The starting design is a 66-residue minibinder that lays two helices against a helical stretch of its target, a SAM domain-containing protein from Pancrustacea.

Target sequence: MVEDTSNSSNKPKGRDRPKSVYSWTVIDVQKWLRRHCSDYYQQYGNLFLQHDITGRALLRLNDNSLLRLGITDTTHREAIWREILKLRLKTDIMEIRDLQRRDAYNMSYDYYIA

Starting design: PRLSPSERADEFRRGAAFMGEMLELFEDFLSEWLDREGGGASPEQIANVKAQVARLARKYGAIVFQ

Predicted starting complex, target first:
């Protein structure tokens, strides 16, 4: 049974929750590129490293930013950009999930003071 | 250089296909959330989650088709 983890003897936040992309270091970005842009990692991964692209920076990249990084192939930029957009969407979805979990918990607790 | 009419049609088709992938992520989220929380969630909470998903769909649709 998946609970809010409060019965698990530890922290109030959920266990095994992925680290927020906004907290990703340069190394975390490299791991993501290797897993999700694997066709392009050998060719372009070093560019992201050399420019110190953190998770915050990754989420702000657009086509022009990728061009400025040195990714001149239009097809390659589009593929990487689409993976970035999917990452942004997943991050927004996680925030919806977090807010709903928090609201449900607070509503039940505040009203009935278990 | 500017895109030909054929190239613009291809770009639109790829954007539509990509948007379809993103909508699948929304559907997966909604299905999972409703399955876990739907029995305990109020109609108002369900409407709010659906409204937030619709807002995100409009946001990313605007990005994809600009």
């Amino acid at each position: 049974m998946v609970e809010d983890t409060s019965n698990s003897s530890n922290k109030p936040k959920g266990r095994d929750r992925p680290k927020s992309v906004y907290s990703w270091t340069v190394i975390d970005v490299q791991k993501w590129l290797r897993r999700h842009c694997s066709d392009y990692y050998q060719q372009y991964g070093n560019l992201f490293l050399q420019h110190d692209i953190t998770g915050r920076a990754l989420l702000r990249l657009n086509d022009n930013s990728l061009l400025r990084l040195g990714i001149t192939d239009t097809t390659h930029r589009e593929a990487i950009w689409r993976e970035i957009l999917k990452l942004r969407l997943k991050t927004d979805i996680m925030e919806i999930r977090d807010l709903q979990r928090r609201d449900a918990y607070n509503m039940s607790y505040d009203y009935y003071i278990a | 250089p500017r895109l030909s009419p054929s190239e613009r049609a291809d770009e639109f088709r790829r954007g539509a296909a990509f948007m379809g992938e993103m909508l699948e992520l929304f559907e997966d989220f909604l299905s999972e959330w409703l399955d876990r929380e739907g029995g305990g969630a109020s109609p108002e909470q369900i409407a709010n989650v659906k409204a937030q998903v619709a807002r995100l769909a409009r946001k990313y649709g605007a990005i994809v088709f600009q």

Binder helix 1 presents Phe18, Met22, Leu25, Phe26 and Phe29 to a strip formed by target Leu85, Leu89, Ile93 and Ile96 and the long basic side chains beside them. Along the edge, binder Arg14, Glu21 and Glu32 form salt bridges with target Glu78, Lys86 and Arg97, respectively. Binder helix 2 runs back along the site, contributing Val49, Gln52, Leu56, Lys59, Tyr60 and Ile63.

All structures and binding effects described here are computed, not measured. Each mutant is made from and compared with the current lead, which is initially the starting design. Mutations always refer to the binder.

Y60E replaces a helix 2 tyrosine that lies against target Leu85, Arg88 and Leu89 and hydrogen-bonds to Asp92 and the backbone of Arg88 and Leu89. Relative to the starting design, the mutation is predicted to be strongly detrimental to binding. The mutant cannot be placed reliably on the target. Glutamate removes the ring and would bring a negative charge near target Asp92, and either change could contribute.

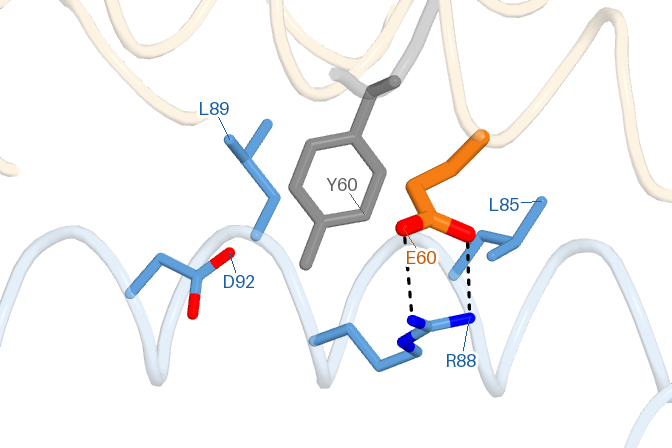
Y60E with target Leu85, Arg88, Leu89 and Asp92, showing the old side chain in gray, the new one in orange and target residues in blue. These views use one predicted model apiece and draw its polar contacts as dashes; some don't hold up in repeat predictions, and the text doesn't count them.

M22L changes a helix 1 methionine that touches target Leu89. As far as predicted binding goes, the mutation is highly beneficial, and this mutant becomes the current lead. Leu22 touches the same target leucine, so no new partner explains the gain. Leucine has fewer rotatable bonds than methionine and may fill this hydrophobic space with less loss of conformational freedom.

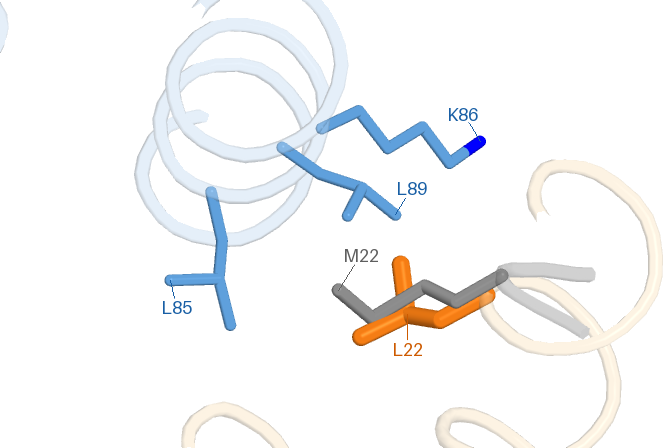
M22L with target Leu85, Lys86 and Leu89.

I63E introduces an acid near the end of helix 2, where Ile63 of the current lead rests against target Trp81 and Leu85. Per the model, it probably does not appreciably alter affinity, and it is not carried forward. Glu63 keeps both contacts and adds a salt bridge to target Arg88. The new charge pair may only repay the cost of losing hydrophobic surface and partly desolvating a carboxylate.

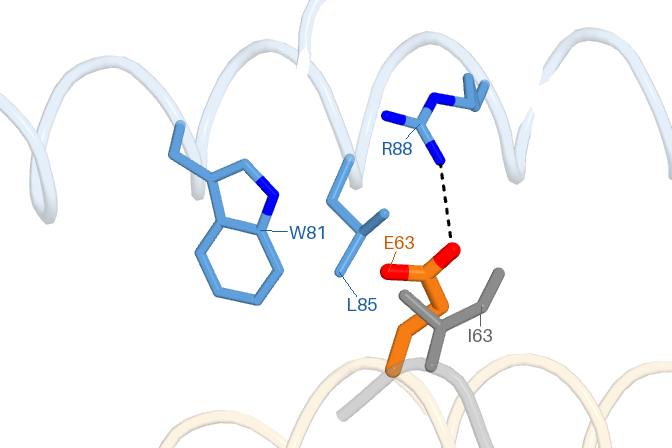
I63E with target Trp81, Leu85 and Arg88.

F18E+Q52L alters both helices. Binder Phe18 sits among target Arg82, Leu85 and Lys86, while binder Gln52 touches target Ile96. When the pair is introduced, the modelled complex is much weaker. No dependable binding geometry emerges, leaving the new contacts unknown. Loss of the aromatic ring is a plausible cause, but this mutant does not separate the two mutations.

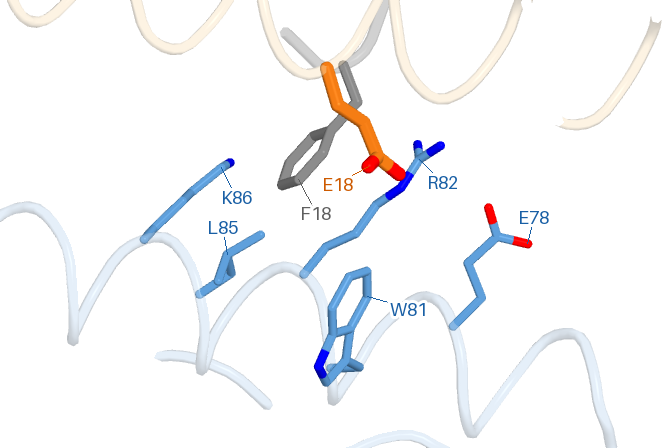
F18E, superimposed on the earlier design's pose, with target Glu78, Trp81, Arg82, Leu85 and Lys86.

F18V exchanges the same ring, which contacts target Arg82, Leu85 and Lys86, for a smaller hydrophobic side chain. For this mutant, the model expects binding to fall sharply. Val18 only grazes target Arg82 and Leu85, and binder Leu22 picks up a contact with Leu85. Hydrophobicity alone appears insufficient here: valine probably lacks the reach to cover the patch, and its β-branching is also less favorable in a helix.

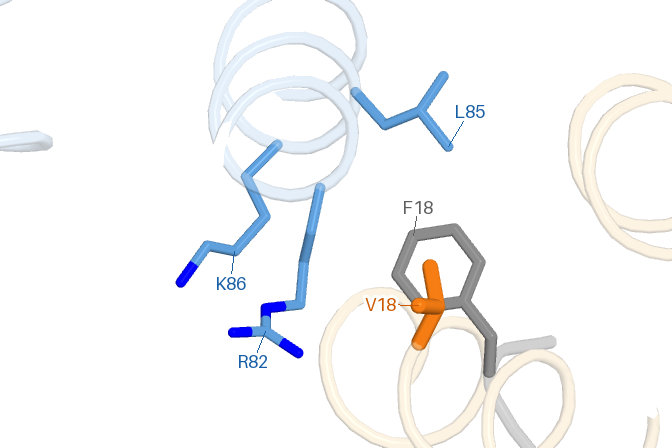
F18V with target Arg82, Leu85 and Lys86.

Y60A trims to a methyl group the tyrosine that, in the current lead, lies along target Arg88 and Leu89 and hydrogen-bonds to their backbone and to Asp92. Computed binding is greatly diminished, and the binder's position on the target becomes uncertain. Because alanine adds no charge, the result suggests that losing the tyrosine's own interactions is costly even without electrostatic repulsion.

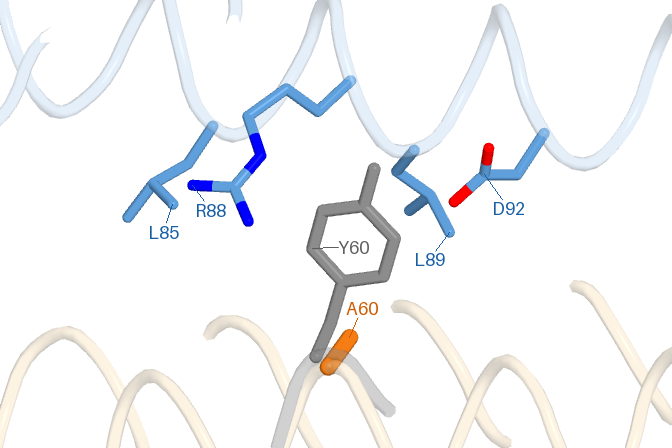
Y60A with target Leu85, Arg88, Leu89 and Asp92.

E21Y places an aromatic residue on helix 1 where binder Glu21 forms a salt bridge with target Lys86. Relative to the current lead, it is predicted to be highly detrimental to binding. The model gives no trustworthy arrangement for the complex. A neutral tyrosine cannot preserve the charge pair, which may help hold helix 1 in register, although the added bulk could also be responsible.

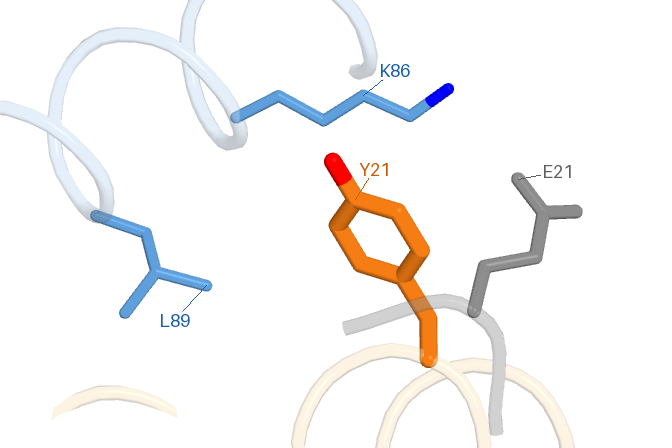
E21Y, superimposed on the earlier design's pose, with target Lys86 and Leu89.

Q52W enlarges the helix 2 glutamine that touches target Ile96. In terms of modelled binding, the mutation is severely detrimental. Trp52 contacts both Asp92 and Ile96 of the target, but the binder shifts, separating its Phe29 from target Ile96 and its Val49 from target Gln100. The indole seems to act as a wedge, gaining local contact at the expense of the fit elsewhere.

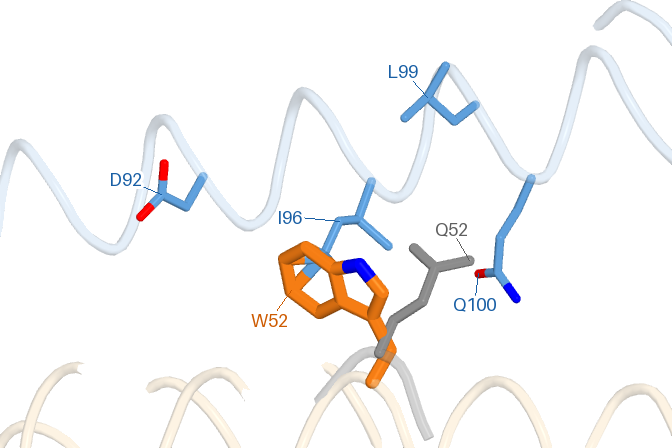
Q52W with target Asp92, Ile96, Leu99 and Gln100.

R2P lies in the binder's N-terminal loop, where Arg2 makes no persistent contact with the target. According to the model, it probably leaves affinity about the same, and Arg2 is retained. Pro2 also stays clear of the target. Proline is presumably tolerated because the position lies outside both the helices and the interface.

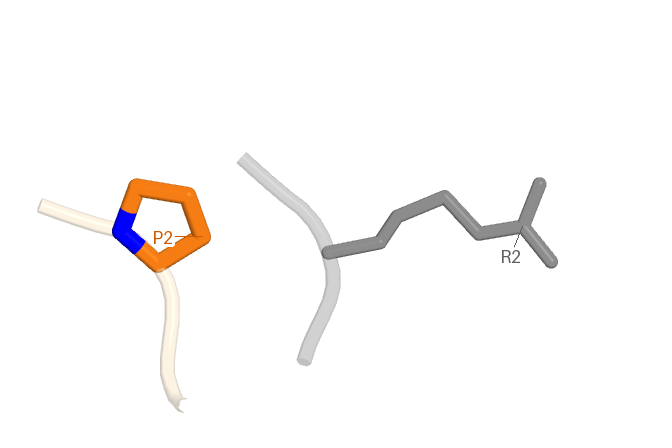
R2P, with the earlier binder superimposed on the new pose and no target residue near enough to draw.

F18D puts a short, acidic side chain in place of the ring that meets target Arg82, Leu85 and Lys86. With this mutation, the predicted complex is far weaker and has no well-defined geometry. The two basic target residues might seem to invite an acid. Taken with the valine mutant, however, this result suggests that their aliphatic stems join Leu85 in a surface better matched by a large nonpolar group.

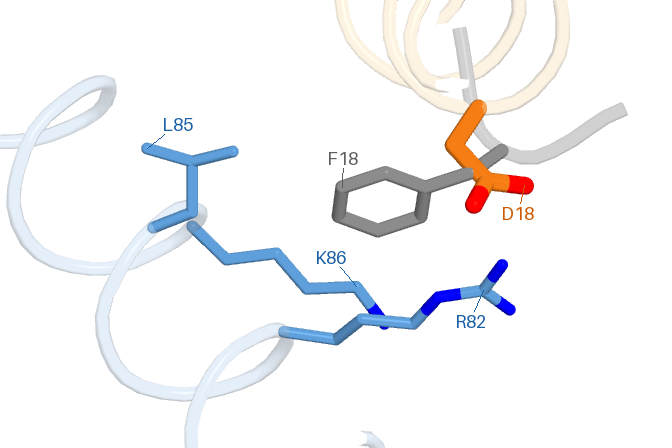
F18D, superimposed on the earlier design's pose, with target Arg82, Leu85 and Lys86.

Y60F removes only the hydroxyl from binder Tyr60, which contacts target Arg88 and Leu89 and hydrogen-bonds to their backbone and to Asp92. The model expects binding to drop steeply. Even with the ring preserved, the binder finds no reliable placement. This points to the hydroxyl, and probably its hydrogen bonding, as a central part of the tyrosine's contribution.

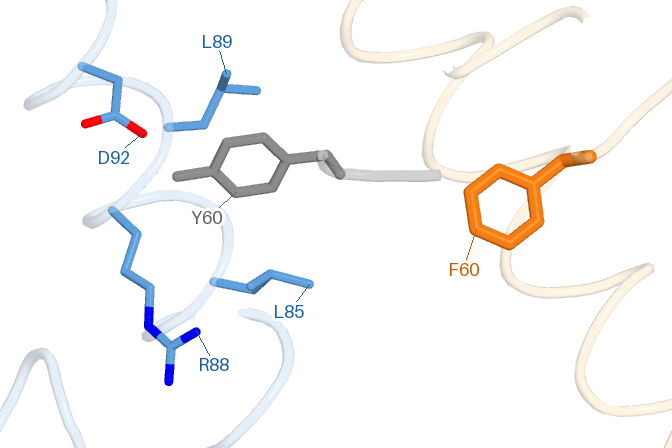
Y60F, superimposed on the earlier design's pose, with target Leu85, Arg88, Leu89 and Asp92.

K59Y changes the neighboring helix 2 lysine, which forms a salt bridge with target Asp92. Predicted binding is enhanced, and the current lead becomes M22L+K59Y. Tyr59 gives up the salt bridge and instead hydrogen-bonds to target Arg88. Removing a positive charge may suit this largely basic stretch of the target, particularly as Asp92 still has a partner in binder Tyr60.

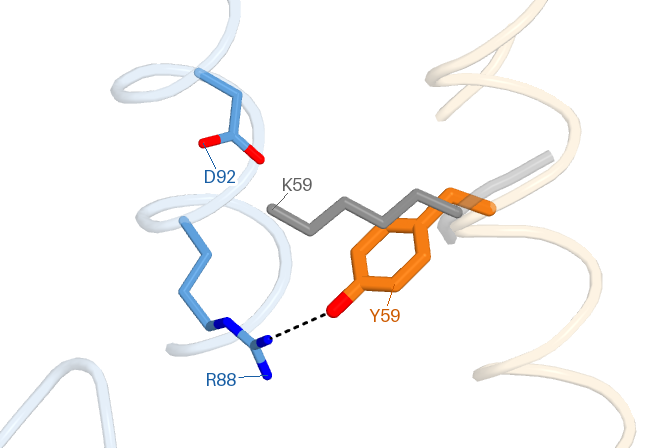
K59Y with target Arg88 and Asp92.

E37N neutralizes a glutamate at the end of helix 1 that only brushes target Arg101. Relative to the current lead, it is expected to be neutral for binding, and it is not kept. Asn37 has no lasting contact with the target. The original interaction is probably too marginal for its loss to matter, despite the complementary charges.

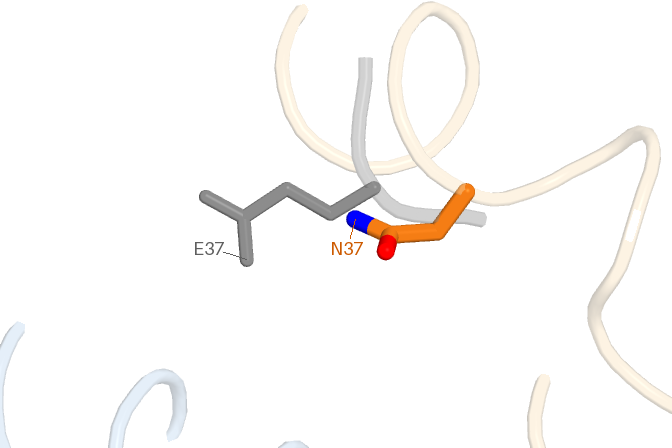
E37N, with the earlier binder superimposed on the new pose and no target residue within drawing range.

Y60Q substitutes an amide for the phenol that sits against target Arg88 and Leu89 and hydrogen-bonds to their backbone and to Asp92. As far as computed binding goes, it is strongly detrimental, and the bound arrangement is unresolved. Glutamine can form hydrogen bonds, but it is shorter and more flexible than tyrosine. Together, the substitutions at this position suggest a need for a polar group held in place by a rigid ring.

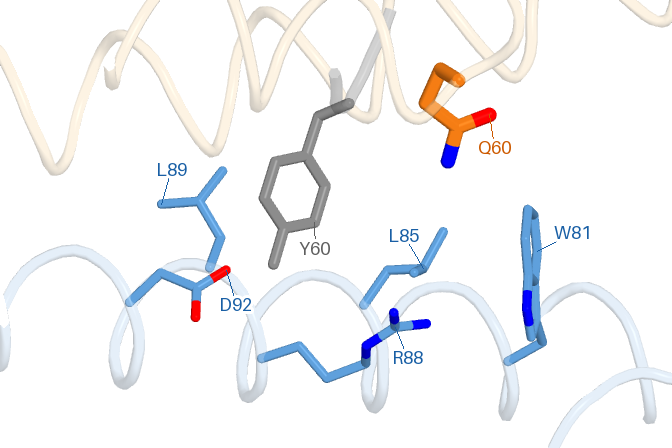
Y60Q, superimposed on the earlier design's pose, with target Trp81, Leu85, Arg88, Leu89 and Asp92.

F29M replaces the helix 1 ring that covers target Ile93, Ile96 and Arg97. Per the model, it probably lowers affinity. Met29 keeps target Ile93 but trades Ile96 and Arg97 for Lys90 and Met94. Elsewhere, binder Trp33 gains contact with target Arg97, and binder Tyr60 with target Leu85. These additions apparently do not make up for a flat ring spanning the two target isoleucines.

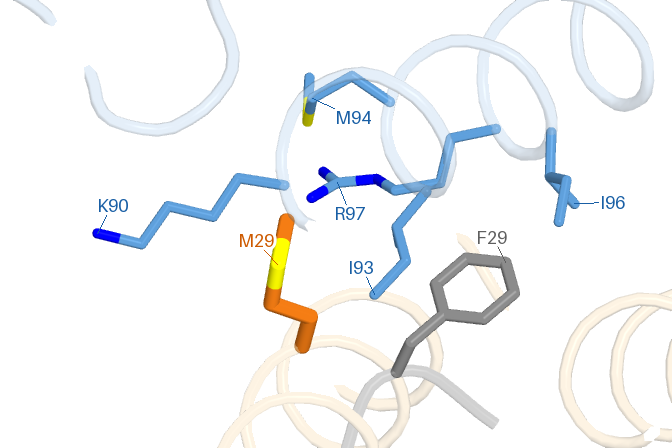
F29M with target Lys90, Ile93, Met94, Ile96 and Arg97.

V49N puts a polar residue on helix 2 where binder Val49 leans against target Gln100. When it is introduced, the modelled complex is much weaker. Asn49 hydrogen-bonds to Gln100, and binder Trp33 reaches target Arg97 and Gln100, but binder Phe29 loses target Ile96. A hydrogen bond that merely replaces one to water may be worth little beside the disturbed hydrophobic packing, and asparagine's low helix propensity could add to the cost.

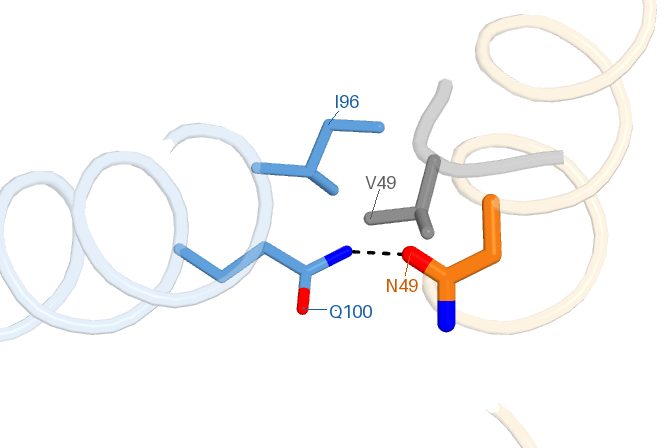
V49N with target Ile96 and Gln100.

V53W enlarges a helix 2 valine that makes only glancing contact with target Ile96. For this mutant, the model expects binding to fall. Despite its size, Trp53 makes no consistent contact with the target. The contacts do little to explain the decline, though the indole might disturb packing between the binder's own helices.

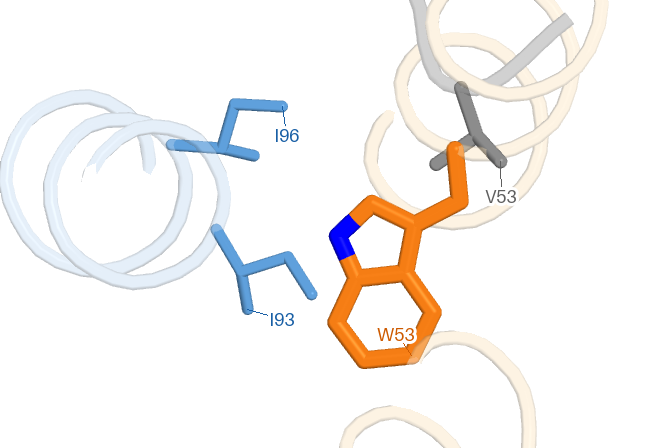
V53W with target Ile93 and Ile96.

L25M+F26L changes adjacent residues in the middle of helix 1. Binder Leu25 touches target Lys86, Leu89 and Lys90, and binder Phe26 touches target Leu89 and Ile93. Computed binding is enhanced by the pair, and both mutations join the current lead. Met25 and Leu26 keep their predecessors' partners, while binder Leu56 loses contact with target Ile96. A better fit around target Leu89 is possible, but the contacts do not establish it, and neither mutation can be credited alone.

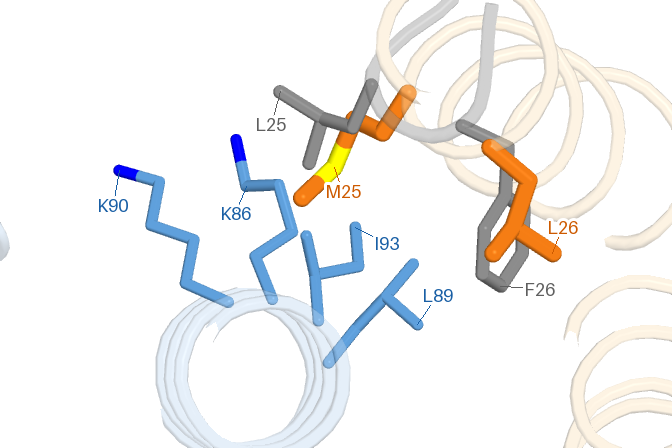
L25M+F26L with target Lys86, Leu89, Lys90 and Ile93.

The best design of the series carries M22L+L25M+F26L+K59Y. It is predicted to bind far better than the starting design, and its interface is modelled with confidence.

Final design: PRLSPSERADEFRRGAAFMGELLEMLEDFLSEWLDREGGGASPEQIANVKAQVARLARYYGAIVFQ

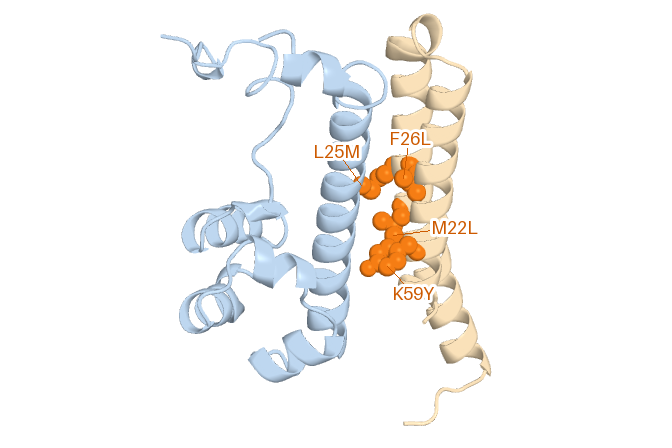
The whole final complex, with the target in pale blue, the binder in pale orange and the side chains that differ from the starting design as orange spheres.

For this target, the predictions favor a closely fitted nonpolar face over Leu85, Leu89, Ile93 and Ile96. On binder helix 1, that means phenylalanine at positions 18 and 29, with aliphatic side chains between them around target Leu89: leucine at 22, and methionine and leucine as a pair at 25 and 26. On helix 2, they favor tyrosine at 60, with its hydroxyl available to target Asp92, tyrosine at 59 facing target Arg88, and a small nonpolar residue such as valine at 49. Binder Glu21 is best kept opposite target Lys86. The salt bridges from binder Arg14 and Glu32 persist, but their contributions are untested.

The predictions disfavor small or acidic residues at binder position 18, every tested replacement of Tyr60, tyrosine at 21, methionine at 29, asparagine at 49 and tryptophan at 52 or 53. Positions 2, 37 and 63 tolerate the substitutions examined without a clear gain. Across the series, an added contact, hydrogen bond or salt bridge does not by itself improve predicted binding, and preserving the fit of both helices along the target appears to matter more.